# Designing a minibinder around a phenylalanine on an Rrf2 protein

A phenylalanine sits on a strand of this target, the lone aromatic ring in a site otherwise rich in arginine. The target is an Rrf2 family protein from Actinomycetes, and the starting binder was a 66-residue miniprotein. Every structure here was computed, and every verdict on binding came from a prediction about the interface rather than a measurement.

Target sequence: MHVTARSDYAIRAMLVIAAHDPVSVTAETLARAQKIPPSFLRGILTDLRRANLVFAQRGNEGGFTLARRAETIFVGDVLRAVGGGFTSVRGFSTADVVYFGEAVPLRAVWLDVEASIGAVVDSVSLATLLESQGAEVSRRQTA

Starting binder: ETFLEWLMRNGSKEDIMRALTHLINMYEVDEAKRAKGEPVEPDPDEDLTEEQYQAHKKLLAELEAQ

The predicted pose of the binder on its target:
Amino acid sequence: MHVTARSDYAIRAMLVIAAHDPVSVTAETLARAQKIPPSFLRGILTDLRRANLVFAQRGNEGGFTLARRAETIFVGDVLRAVGGGFTSVRGFSTADVVYFGEAVPLRAVWLDVEASIGAVVDSVSLATLLESQGAEVSRRQTA
Amino acid sequence: ETFLEWLMRNGSKEDIMRALTHLINMYEVDEAKRAKGEPVEPDPDEDLTEEQYQAHKKLLAELEAQ
Repeated sequence: MHVTARSDYAIRAMLVIAAHDPVSVTAETLARAQKIPPSFLRGILTDLRRANLVFAQRGNEGGFTLARRAETIFVGDVLRAVGGGFTSVRGFSTADVVYFGEAVPLRAVWLDVEASIGAVVDSVSLATLLESQGAEVSRRQTA
Repeated sequence: ETFLEWLMRNGSKEDIMRALTHLINMYEVDEAKRAKGEPVEPDPDEDLTEEQYQAHKKLLAELEAQ
């Protein structure tokens, strides 16, 4: 599996938003907090809003909040919002790849890989990641 | 199906109230802009009619009273 820059930035942006929720976070603050190129971040935030993962606040200092609780938003939700799928075969989704002859069984292998990735990323919520970060910081401070 | 409709079936009270608050705020900001003669960006996914706005305010108040 190749985690694209876009997917990596999207998850990092969502974690900053989740950590501040219900207080909104501006795109400028997100970019600085996670060193995300601002031009890249604009498209990411658009995709996240369209996927109902964030609300974009109107007003003088617009910012972003979670559209639902962090424990209901999973890493897989973010990946699908900005990337559409977990795997590709030569630029095709695994569902759309076509093989013939001796290669026909390969499609099933790729579908199993995609399902295995899904099983991991759909079991880890943003809330779980934030709890893990808190535990990690505590261990480092006491070690 | 709208995100709020999905939340009404699948979400918690907290998530429903969060979405109602967001939609109500969007409507009120847009109305304030119209009153000042400022342009309002249409949002076909989140714009409310006045009827919907009043219904959402009523629902939010009912949820807050629980």

In the starting model, that phenylalanine, F55, met F3 from the binder's first helix and R18, A19 and H22 from its second. Salt bridges lay around this patch: binder D15 paired with target R69, binder D30 and D47 with target R58, binder D43 with target R49, and binder R18 with target D21. A script chose the mutations, building each candidate on the best design so far.

## H22R and M26D

With H22R and M26D installed, the binder was predicted to be far inferior to the start. On the second helix, H22 had rested against target F55 and M26 against target R58. Afterward, the binder could not be placed on the target with confidence. Both mutations put charge into packing positions, but their effects could not be separated.

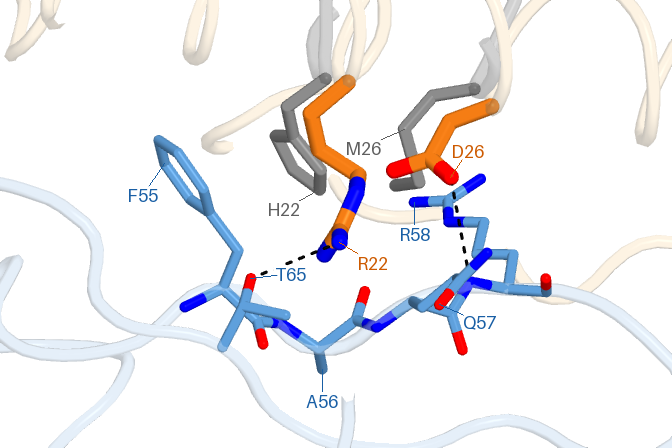
H22R and M26D near target F55 and R58, with old side chains in gray, new ones in orange and target residues in blue. In every panel, a dashed line is a polar contact in that particular model; only those that persist from model to model count as bonds in the text.

## F3Y and D45M

With F3Y and D45M in place, predicted binding rose. Y3, on the first helix, kept the old ring's contacts with target N52, F55 and A67 and added a hydrogen bond to the A67 backbone. Tyrosine suits such a spot because it offers the same ring with a hydroxyl at its tip.

In the binder's loop, D45 had lacked a steady partner, whereas M45 lay against target R50. Neighboring E46 also gained a salt bridge to target R49. Either mutation could have supplied the gain, and both were carried forward.

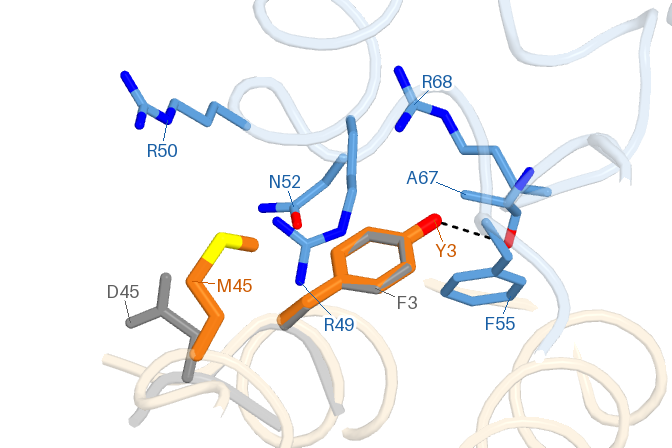
F3Y and D45M with target R49, R50, N52, F55 and A67.

## D15G

Once D15G was in the sequence, computed affinity was far lower than for the best design so far. D15, on the second helix, had touched target R68 and R69, holding R69 through both a salt bridge and a hydrogen bond to its backbone. With glycine, no reliable complex emerged. Removing the side chain probably cost an anchor, and glycine may also have loosened the helix.

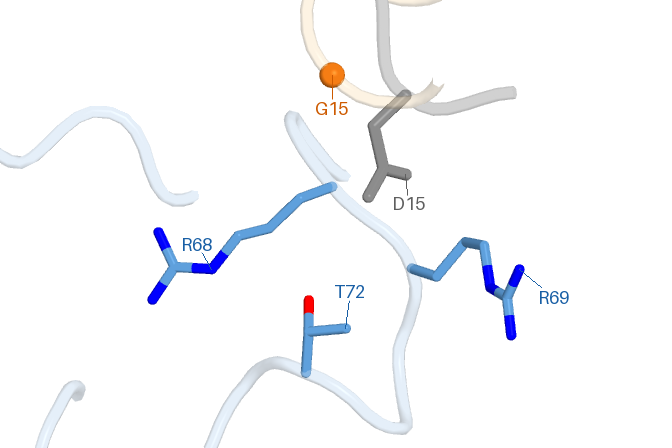
D15G beside target R68, R69 and T72.

## A19L and M45E

In the model, A19L and M45E appeared to leave the binder worse at binding the target. L19, on the second helix, still touched target F55, as alanine had. In the loop, E45 traded methionine's contact with target R50 for a salt bridge to target R49. That may have been a poor exchange, or leucine may have crowded the ring. Neither mutation was kept.

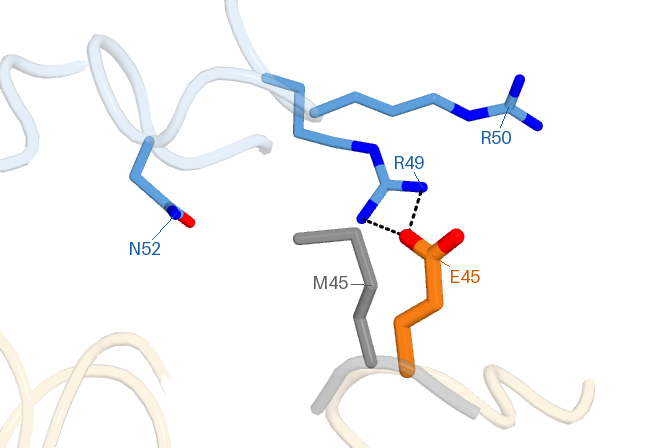
M45E beside target R49, R50 and N52.

## H22L

For H22L, the prediction was sharply reduced binding. Histidine had sat against target F55, and with leucine the binder had no convincing placement. Leucine is usually a reasonable neighbor for phenylalanine, so the result suggested that histidine's flat shape or polar nitrogens mattered more than hydrophobicity.

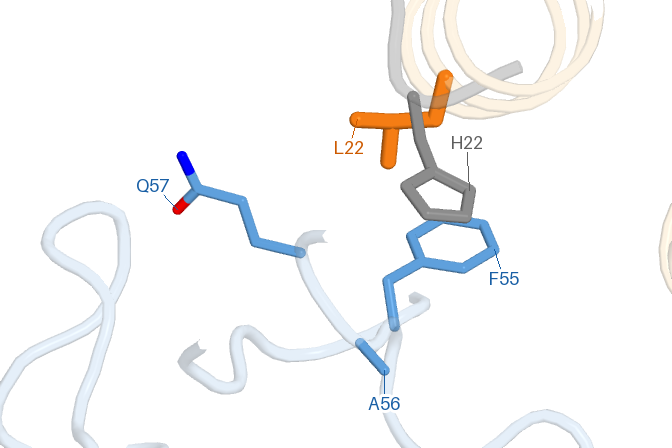
H22L beside target F55, A56 and Q57.

## E14R and D15Q

With E14R and D15Q installed, the model indicated a far inferior binder. Both acids, early in the second helix, had contacted target R69, and without them the binding geometry became uncertain. Together the mutations removed negative charge and added positive charge near target R68 and R69, plausibly turning attraction into repulsion.

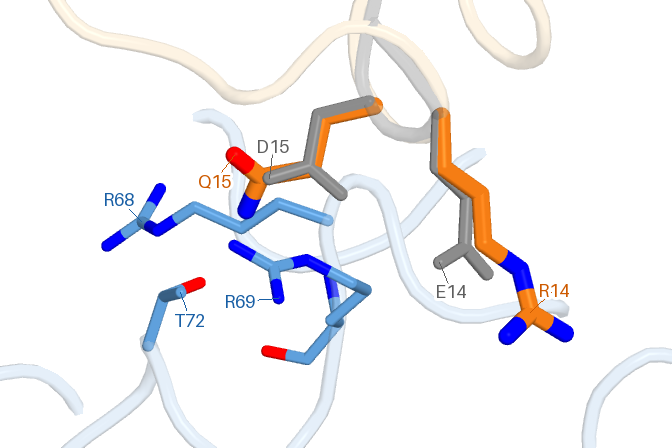
E14R and D15Q, laid onto the earlier design's pose, near target R68, R69 and T72.

## H22M

With H22M in place, predicted binding fell steeply. Where histidine had met target F55, methionine yielded no trustworthy arrangement to inspect. A flexible hydrophobic chain evidently could not stand in for the imidazole ring, just as branched leucine could not.

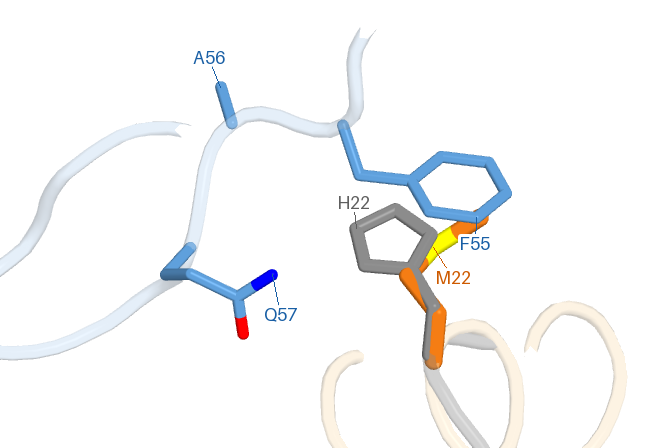
H22M, laid onto the earlier design's pose, near target F55, A56 and Q57.

## D30R

Once D30R was in the sequence, modelled affinity was about unchanged. D30, on the second helix, had formed a salt bridge with target R58, while R30 found no lasting partner. Binder A19 lost touch with target F55 and binder V29 with target R58, though binder M45 gained contact with target R49.

Tolerance of a full charge reversal suggested that this salt bridge contributed little, as often happens when water competes for charged groups. The best design so far kept D30.

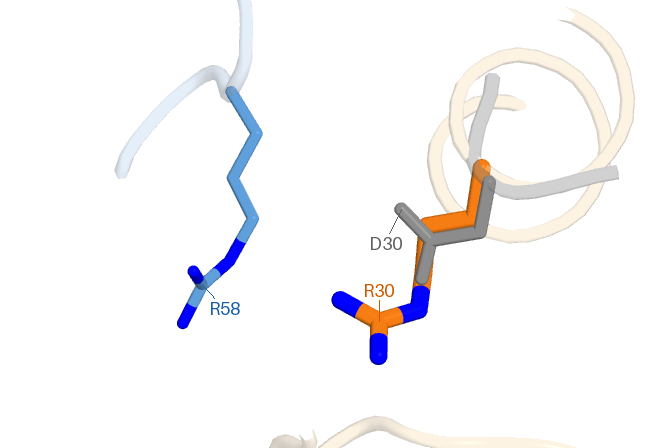
D30R beside target R58.

## A19H

In the model, A19H appeared to leave the binder much worse at binding. Alanine's methyl group had fitted against target F55, and histidine left the complex without a dependable structure. A bulky, polar ring probably did not fit so close to the phenylalanine, even though histidine suited binder position 22, a helical turn away.

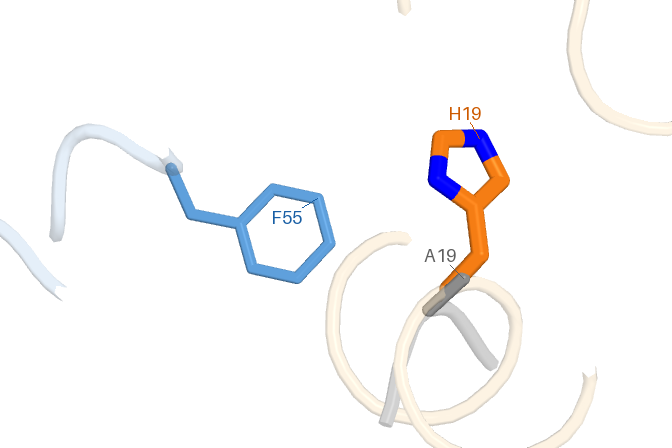
A19H beside target F55.

## D43L

Next came D43L, which was predicted to reduce binding. This loop residue gave up its salt bridge to target R49 and, as leucine, leaned on target R58 instead. Binder E46 also lost its bridge to R49, and binder M45 left target R50. At target R69, binder E14 gained a salt bridge while binder D15 lost its packing contact. The aspartate may have helped position the whole loop.

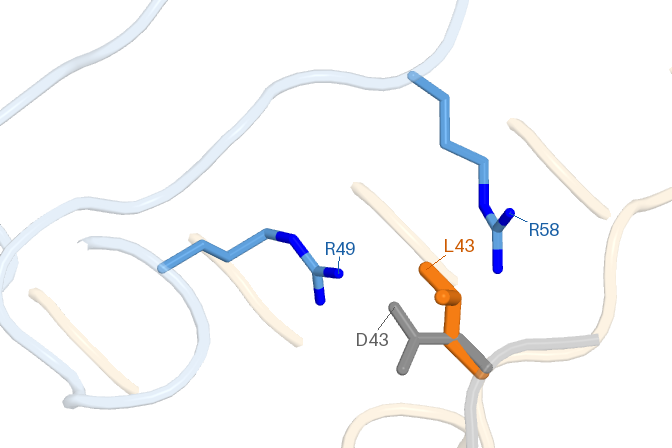
D43L with target R49 and R58.

## M26F

With M26F installed, the candidate was predicted to be a superior binder. F26 lay against target R58, as methionine had. Elsewhere, binder E14 gained a salt bridge to target R69, and binder M45 added contact with target R49. An aromatic face can attract arginine's flat, positive tip, so a cation-pi interaction is one plausible explanation. M26F joined F3Y and D45M in the best design so far.

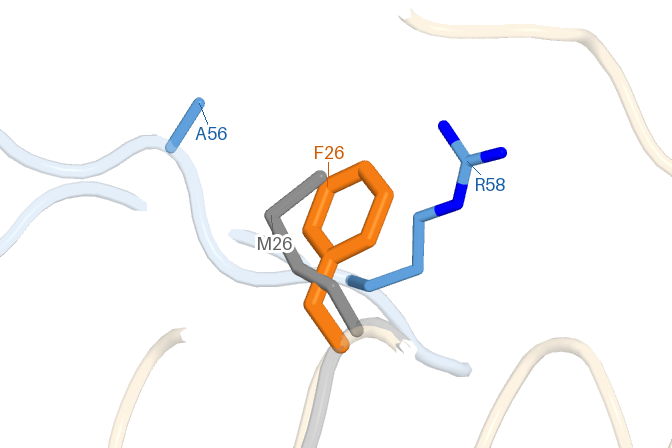
M26F beside target A56 and R58.

## M45Y

With M45Y in place, computed binding fell. Tyrosine touched the same target residues as methionine, R49 and R50, while binder R18 lost contact with target A67. The local contacts did not explain the drop, but an aromatic ring beside arginine was clearly no guarantee of a gain.

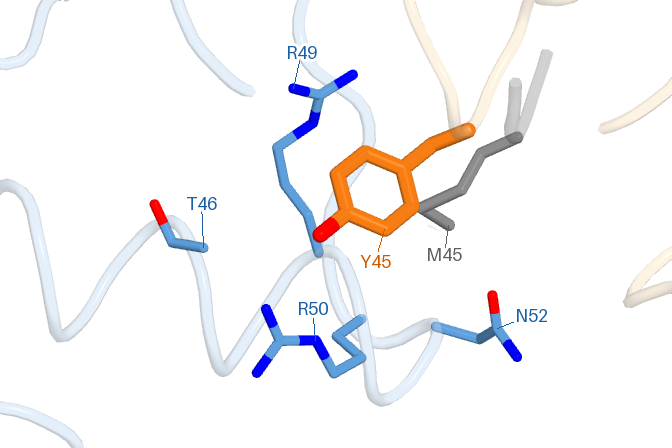
M45Y among target T46, R49, R50 and N52.

## E41W and M45S

Once E41W and M45S were in the binder's loop, expected affinity was lower. Position 41 kept its hydrogen bond to target R58, which used the binder's backbone. S45 formed a hydrogen bond to target R49 but lacked methionine's packing against R49 and R50. That loss was a plausible cause, although the bulky tryptophan could have carried its own cost.

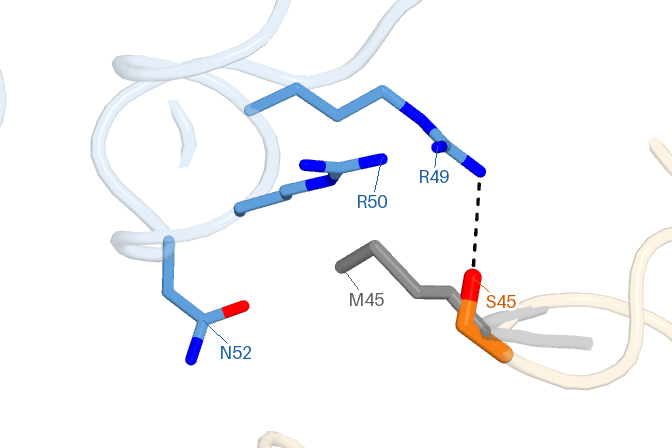
M45S beside target R49, R50 and N52.

## Y3S and F26D

In the model, Y3S and F26D appeared to leave the binder far worse at binding. Y3 had engaged target N52, F55 and A67, and F26 had rested on target R58. With small polar side chains replacing both rings, no credible bound arrangement remained. Aspartate could in principle pair with R58, but any such attraction did not rescue this candidate.

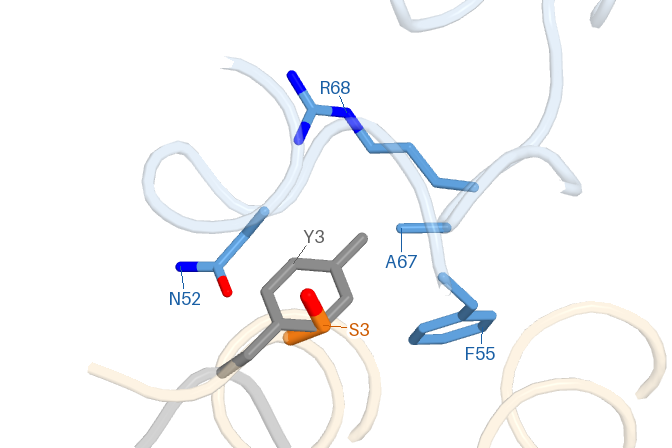
Y3S near target N52, F55, A67 and R68.

## Y3G

For Y3G, the predicted verdict was greatly reduced binding. Glycine only grazed target N52, losing tyrosine's contacts with target F55 and A67, hydrogen bond included. Binder W6 and L7 now met target R68, but binder E14 let go of target R69 and binder R18 of target A67. These wider changes suggested that the ring helped seat the binder, though glycine may also have destabilized the first helix.

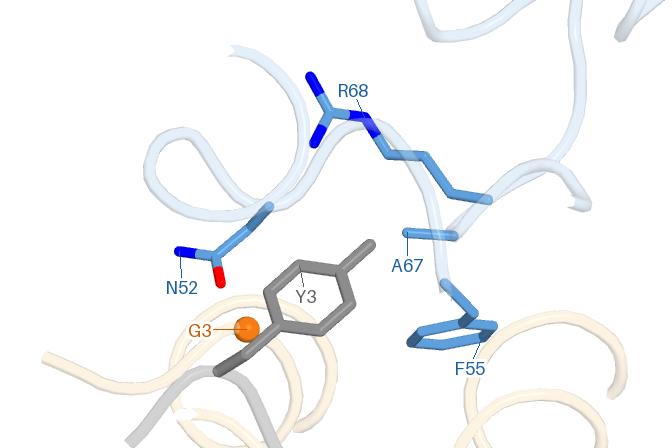
Y3G near target N52, F55, A67 and R68.

## E46D

With E46D installed, the prediction was for a superior binder. Both glutamate and aspartate formed a salt bridge from the loop to target R49, so the contacts alone did not explain the gain. Aspartate is one carbon shorter and may have given up less freedom in making the same pairing. The mutation was carried forward.

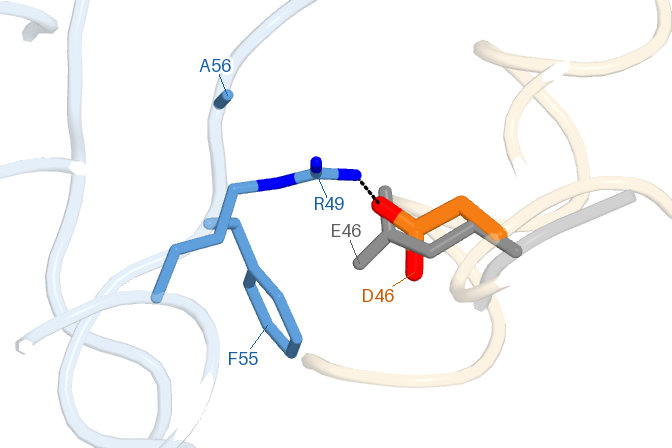
E46D with target R49, F55 and A56.

## V29A

With V29A in place, predicted binding stayed roughly level. Alanine, on the second helix, still reached target R58, although binder A19 lost contact with target F55. Valine's extra bulk seemed to add little, but with no gain from the mutation, V29 stayed.

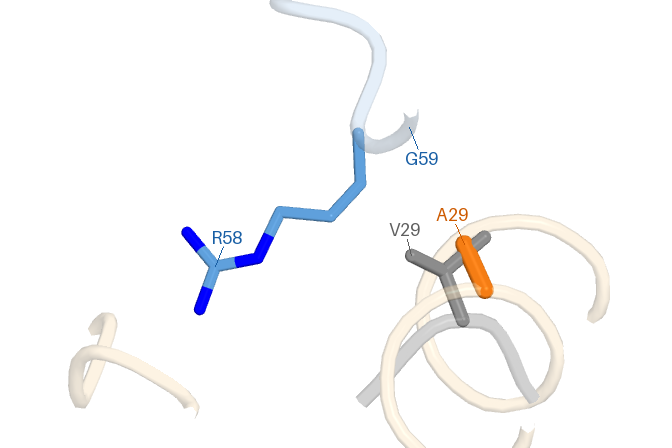
V29A beside target R58 and G59.

## The final design: F3Y, M26F, D45M and E46D

The best design overall was the candidate that added E46D to F3Y, D45M and M26F. It was predicted to bind far better than the start, with a confidently modelled interface.

Final binder: ETYLEWLMRNGSKEDIMRALTHLINFYEVDEAKRAKGEPVEPDPMDDLTEEQYQAHKKLLAELEAQ

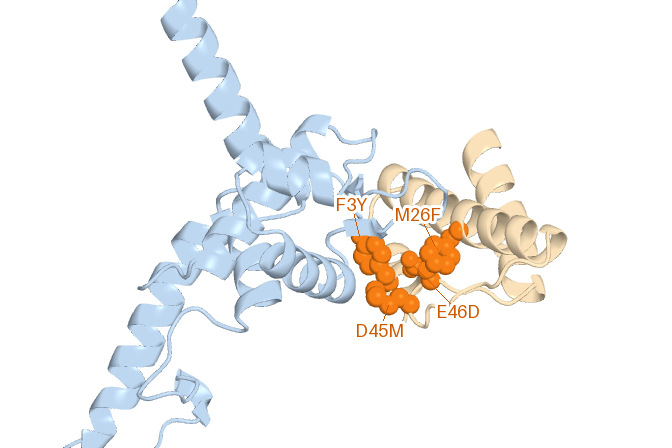
The whole final complex, with the target in pale blue, the binder in pale orange and side chains that differ from the start as orange spheres.

## What this target wants from a binder

Around target F55, the predictions favored a close fit made of tyrosine at binder position 3, alanine at 19 and histidine at 22. The tyrosine also reached the backbone of target A67, though its advantage over phenylalanine was never isolated. Binder R18 completed this patch and paired with target D21, but was never varied.

Among the target's arginines, the predictions favored a mix of charge and packing. Target R69 was served by aspartate at binder position 15, and target R49 by aspartates at 43 and 46, with flexible methionine at 45 lying against target R49 and R50. At target R58, phenylalanine at binder position 26 improved on methionine, while binder positions 29 and 30 tolerated the mutations tried.

The predictions argued against stripping the ring from binder position 3, putting histidine at 19, swapping H22 for a plain hydrophobic chain, removing the acids at 15 or 43, or placing tyrosine at 45. They also gave no support to adding acids wherever an arginine was near: every candidate that introduced one at 26 or 45 fared worse, though always alongside another mutation.